Side-chain replacements in a minibinder against serine acetyltransferase

The site on serine acetyltransferase from Pseudomonadota poses a problem of shape and polarity. Its helices expose mostly aromatic and aliphatic side chains, with positive charges nearby, so a binder must cover an oily surface while accommodating the polar groups around it. All structures and outcomes here are computed, and none has been tested by experiment.

Target sequence: MNNENPMRFWDLVYSDLVRKEALFQPSASPPHKRKGIYLKALSPRSLPVFLYRCAFYFRKTPLRFLSHLFSLANYLFFGLEIAMDCRIGPGLFLAHTQGTVIGAYEIGRNAVIYQGVTLGAKSLSFAFDSEHRPTIGNDVVIGAGAKILGGVTIHDNAQIGANAVVVTSVPQSAVVGGVPAKILKFLDDKA

Starting binder, 64 residues: MDFDDDDDDDSPLEVFFKAFFLFMGALEDGESIKSAVKKAAKYLYKKTGSKSLVSLFIAIFGSN

Structure prediction before any mutation:
Amino acid sequence: MNNENPMRFWDLVYSDLVRKEALFQPSASPPHKRKGIYLKALSPRSLPVFLYRCAFYFRKTPLRFLSHLFSLANYLFFGLEIAMDCRIGPGLFLAHTQGTVIGAYEIGRNAVIYQGVTLGAKSLSFAFDSEHRPTIGNDVVIGAGAKILGGVTIHDNAQIGANAVVVTSVPQSAVVGGVPAKILKFLDDKA
Amino acid sequence: MDFDDDDDDDSPLEVFFKAFFLFMGALEDGESIKSAVKKAAKYLYKKTGSKSLVSLFIAIFGSN
Repeated sequence: MNNENPMRFWDLVYSDLVRKEALFQPSASPPHKRKGIYLKALSPRSLPVFLYRCAFYFRKTPLRFLSHLFSLANYLFFGLEIAMDCRIGPGLFLAHTQGTVIGAYEIGRNAVIYQGVTLGAKSLSFAFDSEHRPTIGNDVVIGAGAKILGGVTIHDNAQIGANAVVVTSVPQSAVVGGVPAKILKFLDDKA
Repeated sequence: MDFDDDDDDDSPLEVFFKAFFLFMGALEDGESIKSAVKKAAKYLYKKTGSKSLVSLFIAIFGSN
């Protein structure tokens, strides 16, 4: 009954590193878990995600000031802002970071997010809730420069085209694009 | 099965990260912040001999 454990910090970090390797080397042998792989979290392409994981972890601890420092480092070094209350599932991949603001309420597993992306409220609102901020499902790809605004839901396997402006919810496996974004097609999805 | 095959060649940054790794592992195992900091600082001193790095680690992670 009490045999299940929540995902631990290092399991999330490992998932992010494995995701990156899988995307760069899809035919490579499966990675295996070693302590040496965690040092790769310090590499430039992984460090922004690692800083976010740190910021999220400490946000509800006596060391909350560290959450602000980790978030500041992302802002200063990578031009990246991620709301530290935003829970993001395993396997996060940030292809590029400059100009991205991730002010979503929640993001599922295996998200791929490019540069210049804005996830946030449609109007000037600082409320951190799903009525004002996007909820992003699993396996979503968000193209460079896309804006996803308001309390919309981006359902699993959706693909958001570059520079799309999304102000309504996107159904599962839909590919959307344009300003305002419209459904272009649905993926014949891999199960 | 450790961080790498030759820990004696680790840079100060790598040793500091390994101390952080131990610190976070201890926290996730349910140890207090104080206990986790002590464990990690002990490792950091053993590997570097540097009072400055140990003091920095404690200042960052041992404060409330």

The binder's first helix supplies most of the starting interface. Every replacement is made in the binder, and each design is built from and compared with the parent, meaning the best design so far.

Design 1. Phenylalanine 23, which sits in the binder's first helix and rests against target Phe58, is changed to tyrosine. Relative to the parent, this design is predicted to bind more weakly. Tyr23 keeps the Phe58 contact, and binder Glu14 gains one with target Leu39. The added hydroxyl shows no hydrogen bond to the target and may be unwelcome beside a nonpolar surface.

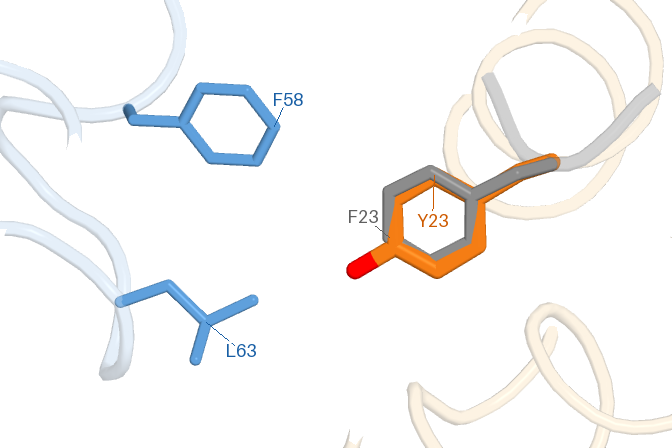
Binder phenylalanine 23 to tyrosine near target Phe58 and Leu63, with the old side chain gray, the new one orange and target residues blue. Throughout, dashed lines are the polar contacts of just the one model drawn; the discussion ignores those that don't recur across predictions.

Design 2. The replacements are phenylalanine 20 to glutamate and glutamate 28 to aspartate. Phe20 lies against target Phe50, Cys54 and Phe58, while Glu28 forms a salt bridge with target Arg8 and a hydrogen bond to the Phe9 backbone. This form is predicted to grip the target far less tightly. No reliable bound arrangement emerges. A charge in an oily patch and a shorter acid at position 28 could each be responsible.

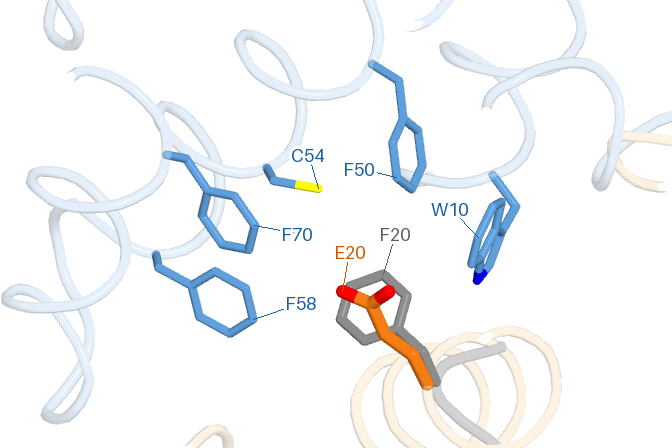
Phenylalanine 20 to glutamate, overlaid on the parent's pose, near target Phe50, Cys54 and Phe58.

Design 3. Glutamate 14 to lysine is combined with methionine 24 to phenylalanine. Glu14 only grazes target Leu39, whereas Met24 nestles among target Phe9, Trp10, Tyr57 and Phe58. Predicted target engagement is sharply reduced, and the binder's placement becomes uncertain. A rigid ring may not fit where flexible methionine does, although the charge reversal could also contribute.

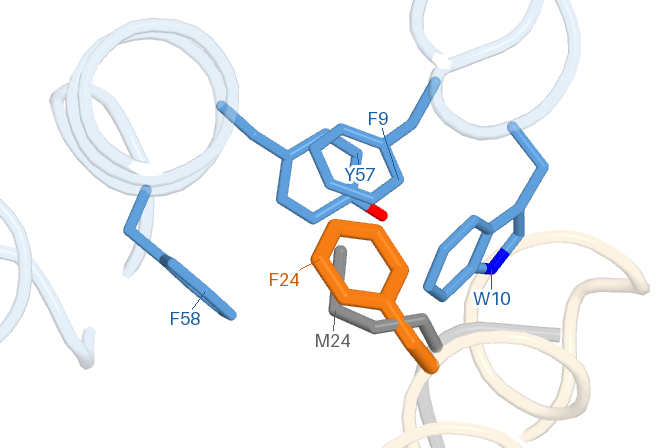
Methionine 24 to phenylalanine among target Phe9, Trp10, Tyr57 and Phe58.

Design 4. Glutamate 28, the partner of target Arg8 and the Phe9 backbone, is changed to alanine. The replacement greatly weakens predicted binding and leaves no dependable model of the complex. Alanine can supply neither the salt bridge nor the side-chain hydrogen bond, which suggests that these interactions anchor this end of the helix.

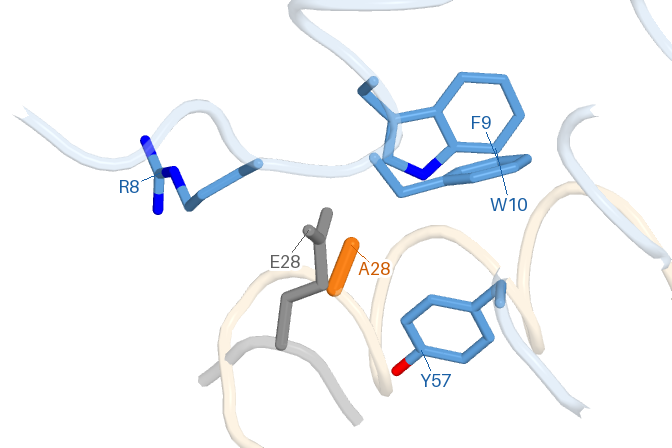
Glutamate 28 to alanine near target Arg8, Phe9 and Trp10.

Design 5. Phenylalanine 17, which touches target Tyr38, Leu39, Leu42 and Phe50, is changed to isoleucine. With this replacement, predicted affinity rises. Ile17 retains Tyr38 and Phe50, and the binder shifts so that its Leu13 covers target Leu39 and Leu42 and its Asp9 forms a salt bridge with target Lys35. The smaller hydrophobic side chain may let the helix settle more comfortably. This design becomes the parent.

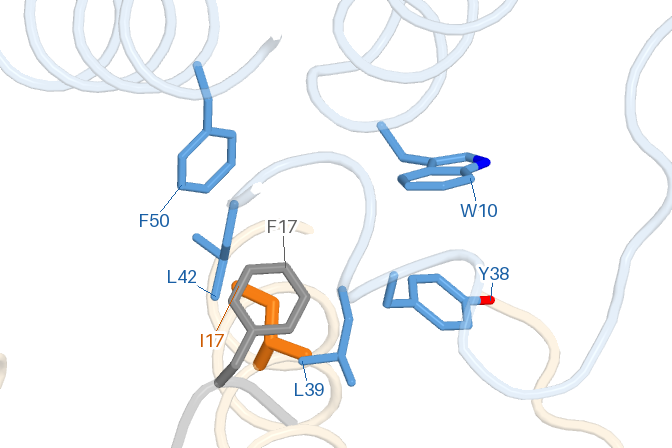
Phenylalanine 17 to isoleucine near target Tyr38, Leu39, Leu42 and Phe50.

Design 6. The replacements are aspartate 2 to phenylalanine and leucine 27 to phenylalanine. Asp2, in the N-terminal loop, brushes target Tyr38, and Leu27 leans on target Tyr57. The binder's modeled hold is much weaker. Phe2 reaches target Trp10 and Tyr38, and Phe27 meets Tyr57 and Thr61. However, the Asp9 salt bridge is lost and binder Phe20 leaves target Phe50, so the added bulk may disturb more useful interactions.

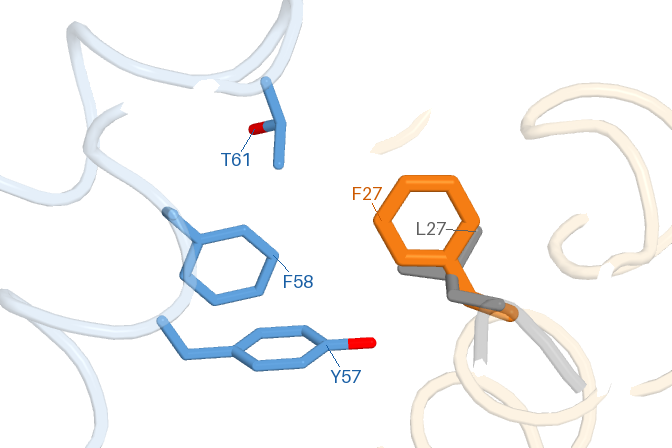
Leucine 27 to phenylalanine near target Tyr57, Phe58 and Thr61.

Design 7. Aspartate 29, which also forms a salt bridge with target Arg8, is changed to asparagine. Relative to the parent, this design is expected to bind less well. Asn29 makes no lasting target contact, and the binder shifts, trading the Asp9 salt bridge and some hydrophobic contacts for new nonpolar ones. Because the amide resembles the acid in size, the missing charge is the likely cause.

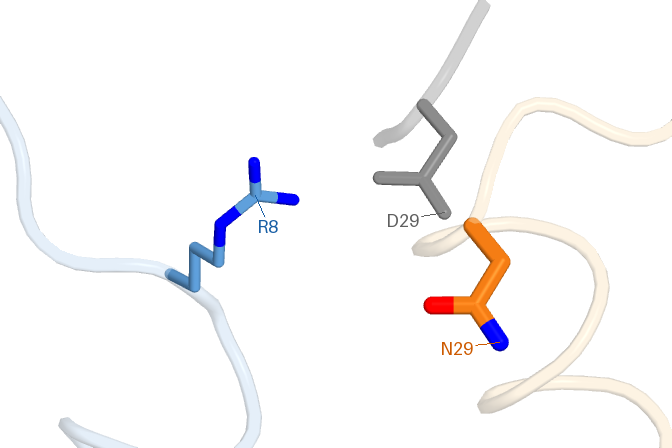
Aspartate 29 to asparagine beside target Arg8.

Design 8. Serine 11 to methionine is paired with lysine 18 to tryptophan. Ser11, in the loop, skims target Leu39, and Lys18 lies along target Tyr38. The computed grip on the target is far looser. Met11 finds no stable partner, while Trp18 meets target Leu39 in a shifted pose that loses the Asp9 salt bridge and binder Leu13's contacts with Leu39 and Leu42. The large indole may displace the helix, but neither replacement is tested alone.

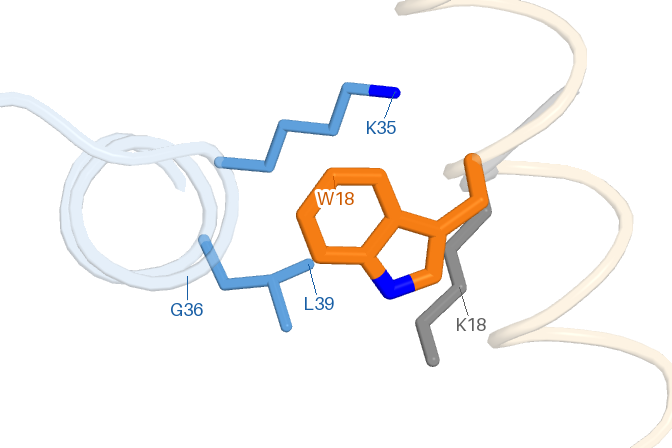
Lysine 18 to tryptophan near target Lys35, Gly36 and Leu39, with the parent overlaid on the new pose.

Design 9. The replacements are phenylalanine 21 to valine and glutamate 28 to lysine. Phe21 now sits among target Phe9, Trp10, Val13, Tyr38 and Phe50, and Glu28 still pairs with Arg8. The predicted effect on engagement is a large reduction, with no credible docking. Valine probably underfills the aromatic cluster and lysine would repel Arg8, so either could account for the loss.

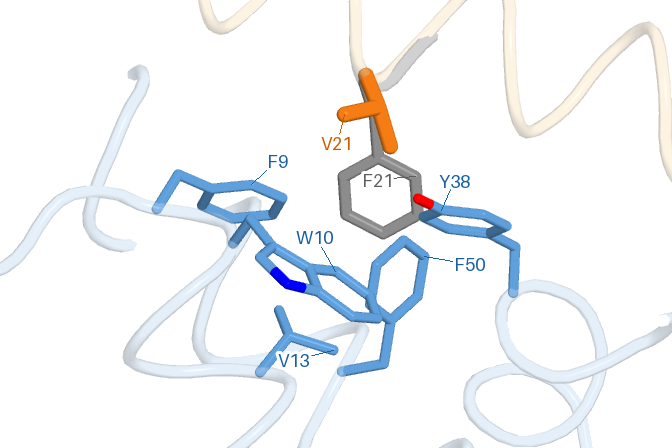
Phenylalanine 21 to valine, overlaid on the parent's pose, near target Trp10, Tyr38 and Phe50.

Design 10. Phenylalanine 21, in that same cluster, is changed to leucine. This is expected to weaken binding severely. Leu21 keeps target Trp10 and Tyr38 but loses Phe9, Val13 and Phe50, and neighboring binder Ile17 leaves Tyr38. Hydrophobicity alone appears insufficient here, and the reach and flat face of the ring probably matter.

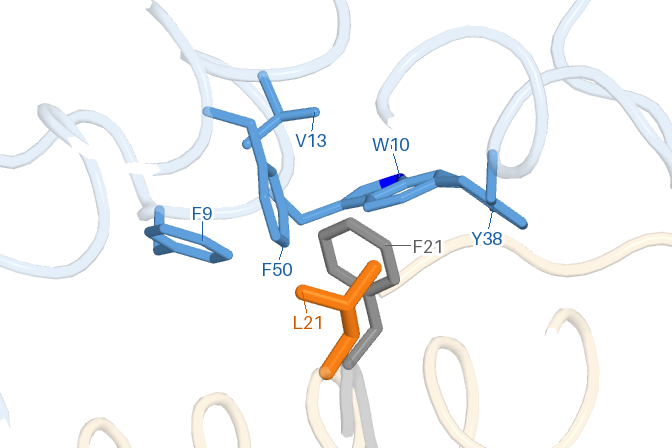
Phenylalanine 21 to leucine among target Phe9, Trp10, Val13, Tyr38 and Phe50.

Design 11. Phenylalanine 21 to methionine is combined with glycine 25 to aspartate. Phe21 occupies the aromatic cluster, and the Gly25 backbone hydrogen-bonds to target Arg8. Predicted affinity falls. Met21, like leucine, retains only target Trp10 and Tyr38. Asp25 keeps the backbone bond and adds a salt bridge to Arg8, while binder Asp9 loses its own. The predicted loss is milder than in design 10, which could reflect either methionine's flexibility or the new charge pair.

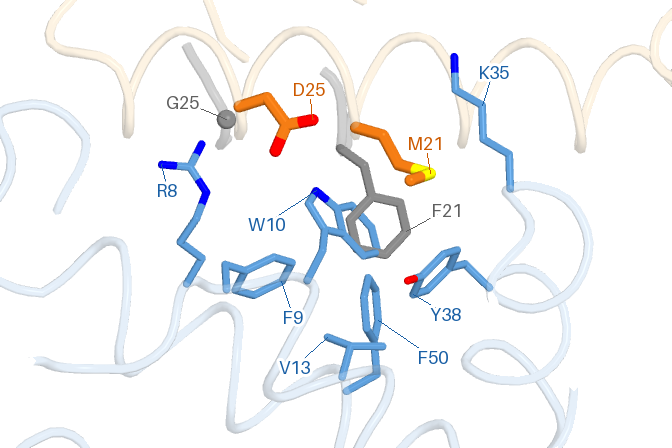
Phenylalanine 21 to methionine and glycine 25 to aspartate near target Arg8, Trp10, Tyr38 and Phe50.

Design 12. The replacements are isoleucine 17 to valine and glycine 25 to glutamate. Ile17 contacts target Tyr38 and Phe50, and Gly25 bonds to Arg8. The binder's predicted hold is essentially unchanged, and the parent is retained. In a shifted pose, Val17 meets target Leu42 and Glu25 just reaches Trp10. Binder Lys18 gains target Leu39 and binder Phe20 gains target Phe70, perhaps offsetting losses that include the Asp9 salt bridge.

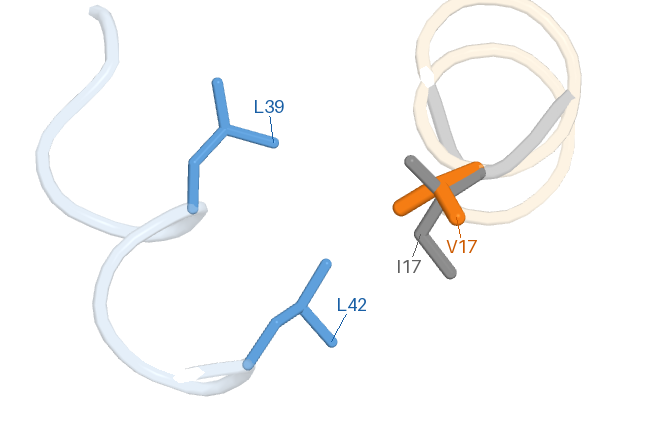
Isoleucine 17 to valine near target Leu39 and Leu42, with the parent overlaid on the new pose.

Design 13. Phenylalanine 20, in contact with target Phe9, Phe50, Cys54 and Phe58, is changed to isoleucine. Relative to the parent, this design is predicted to bind far more weakly, and its position on the target is poorly defined. A short, branched side chain seems unable to span this patch, although it suits position 17 just one turn away.

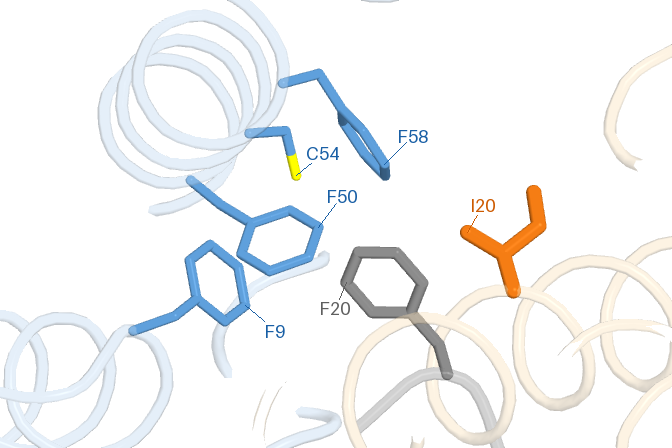
Phenylalanine 20 to isoleucine near target Phe9, Phe50, Cys54 and Phe58.

Design 14. Phenylalanine 20 to tyrosine is paired with phenylalanine 21 to leucine, altering adjacent rings that both touch target Phe9 and Phe50. This form is predicted to grip much less tightly and yields no trustworthy pose. Leu21 alone carries a large computed penalty in design 10, so the result says little about tyrosine.

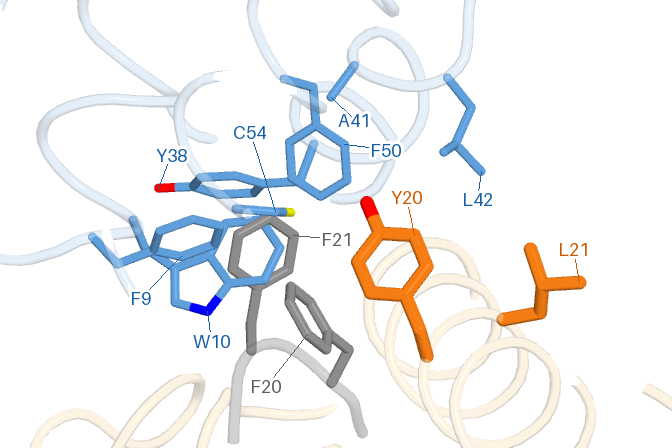
Phenylalanine 20 to tyrosine and phenylalanine 21 to leucine near target Trp10, Tyr38, Phe50 and Cys54.

Design 15. Methionine 24, lodged against target Phe9, Tyr57 and Phe58, is changed to phenylalanine, this time alone. Computed engagement drops steeply, and the binder has no well-defined placement. The ring could therefore explain design 3 without the lysine. The space between these target aromatics probably needs a slender, flexible chain.

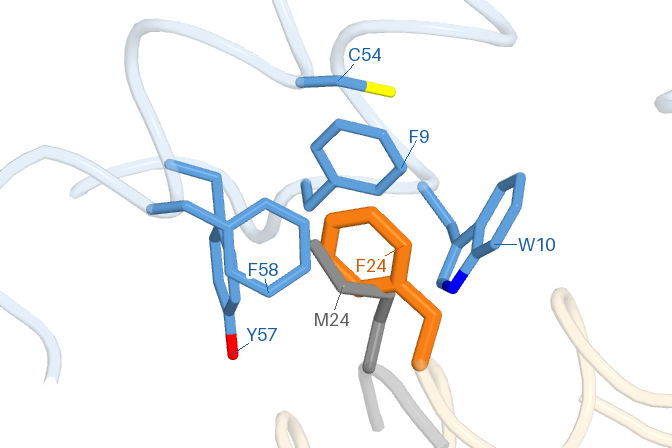
Methionine 24 to phenylalanine near target Phe9, Trp10, Tyr57 and Phe58.

Design 16. The replacements are glutamate 14 to methionine and glycine 25 to serine. Glu14 touches target Leu39 and hydrogen-bonds to the Gly36 backbone, while Gly25 bonds to Arg8. Together the replacements strengthen predicted binding. Met14 makes only glancing contact with Leu39, and Ser25 hydrogen-bonds to target Trp10. The pose shifts, bringing binder Ile17, Lys18 and Phe20 onto target Leu42, Leu39 and Phe70, respectively, and breaking the Asp9 salt bridge. Design 12 shifts similarly without benefit, so the serine bond is a plausible contributor, though the replacements are not tested separately. This design becomes the parent.

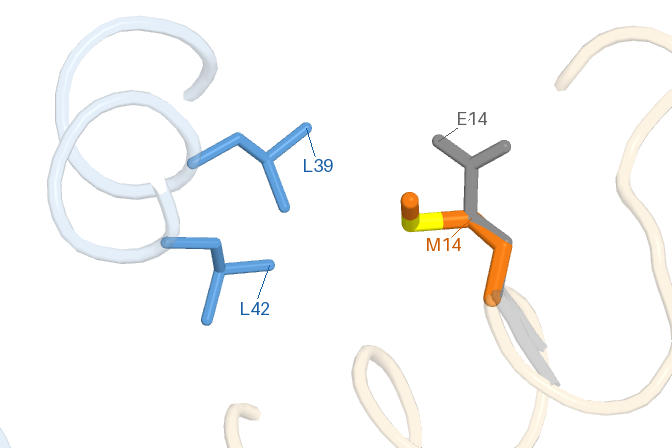
Glutamate 14 to methionine near target Leu39 and Leu42, with the previous parent overlaid on the new pose.

Design 17. Phenylalanine 20 to tyrosine is combined with serine 25 to phenylalanine. Phe20 spans target Phe50, Cys54, Phe58 and Phe70, and Ser25 bonds to Trp10. Modeled affinity falls. Tyr20 loses Phe50, while Phe25 exchanges the hydrogen bond for nonpolar contact with target Trp10 and Tyr38. Either loss may outweigh the added packing.

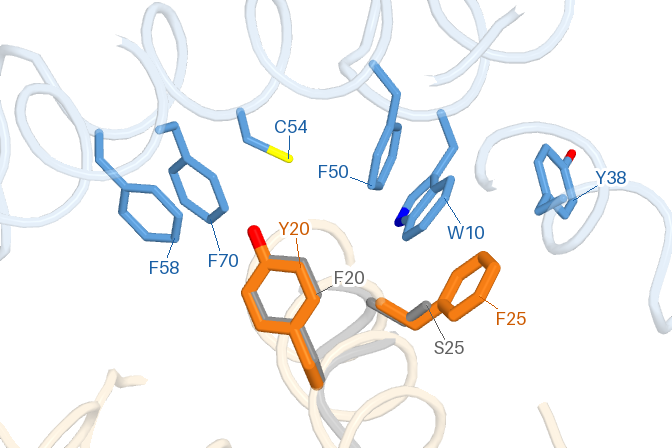
Phenylalanine 20 to tyrosine and serine 25 to phenylalanine near target Trp10, Tyr38, Phe50 and Phe58.

Design 18. Glutamate 28, which now bonds to the backbone of target Phe9 and Trp10 as well as pairing with Arg8, is changed to leucine. The binder's predicted hold is far weaker, and no convincing complex forms in the model. Leucine restores bulk that alanine lacks yet also incurs a large loss, which points to the carboxylate as the essential feature.

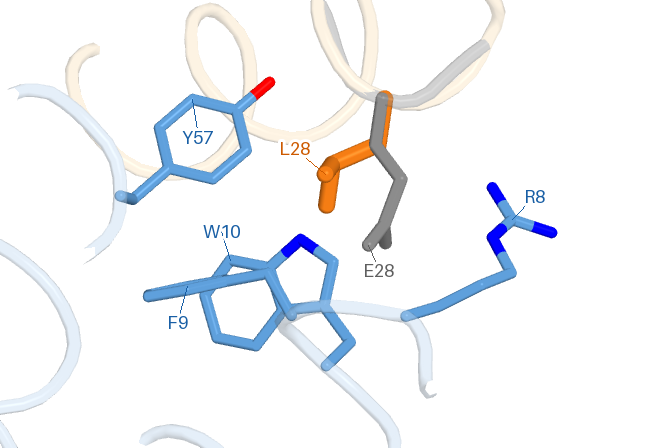
Glutamate 28 to leucine, overlaid on the parent's pose, near target Arg8, Phe9 and Trp10.

Design 16 is the best overall, carrying phenylalanine 17 to isoleucine, glutamate 14 to methionine and glycine 25 to serine. It is predicted to bind far better than the starting binder, and its interface is modeled with confidence.

Final sequence: MDFDDDDDDDSPLMVFIKAFFLFMSALEDGESIKSAVKKAAKYLYKKTGSKSLVSLFIAIFGSN

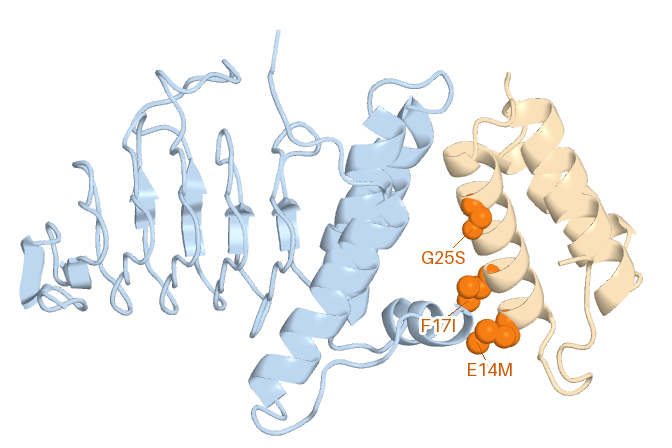
The final complex, with the target pale blue, the binder pale orange and the side chains that differ from the start shown as orange spheres.

For this target, the predictions favor a helix with a closely fitted hydrophobic face and an acidic end. Binder Phe20 and Phe21 cover the aromatic surface around target Trp10, Tyr38, Phe50 and Phe58, and flexible Met24 fits beside Phe9 and Tyr57. Binder Glu28 engages target Arg8 and the adjoining backbone, supported by the charge of Asp29. Position 17 favors a modest aliphatic side chain, and position 23 favors phenylalanine over tyrosine. Serine 25 and methionine 14 are supported only as a pair.

The predictions argue against smaller side chains at positions 20 and 21, a ring at 24, and loss of the acid at 28 or 29. Extra aromatic bulk at 2, 18, 25 or 27 also accompanies weaker predicted binding, although each was tried only alongside another replacement.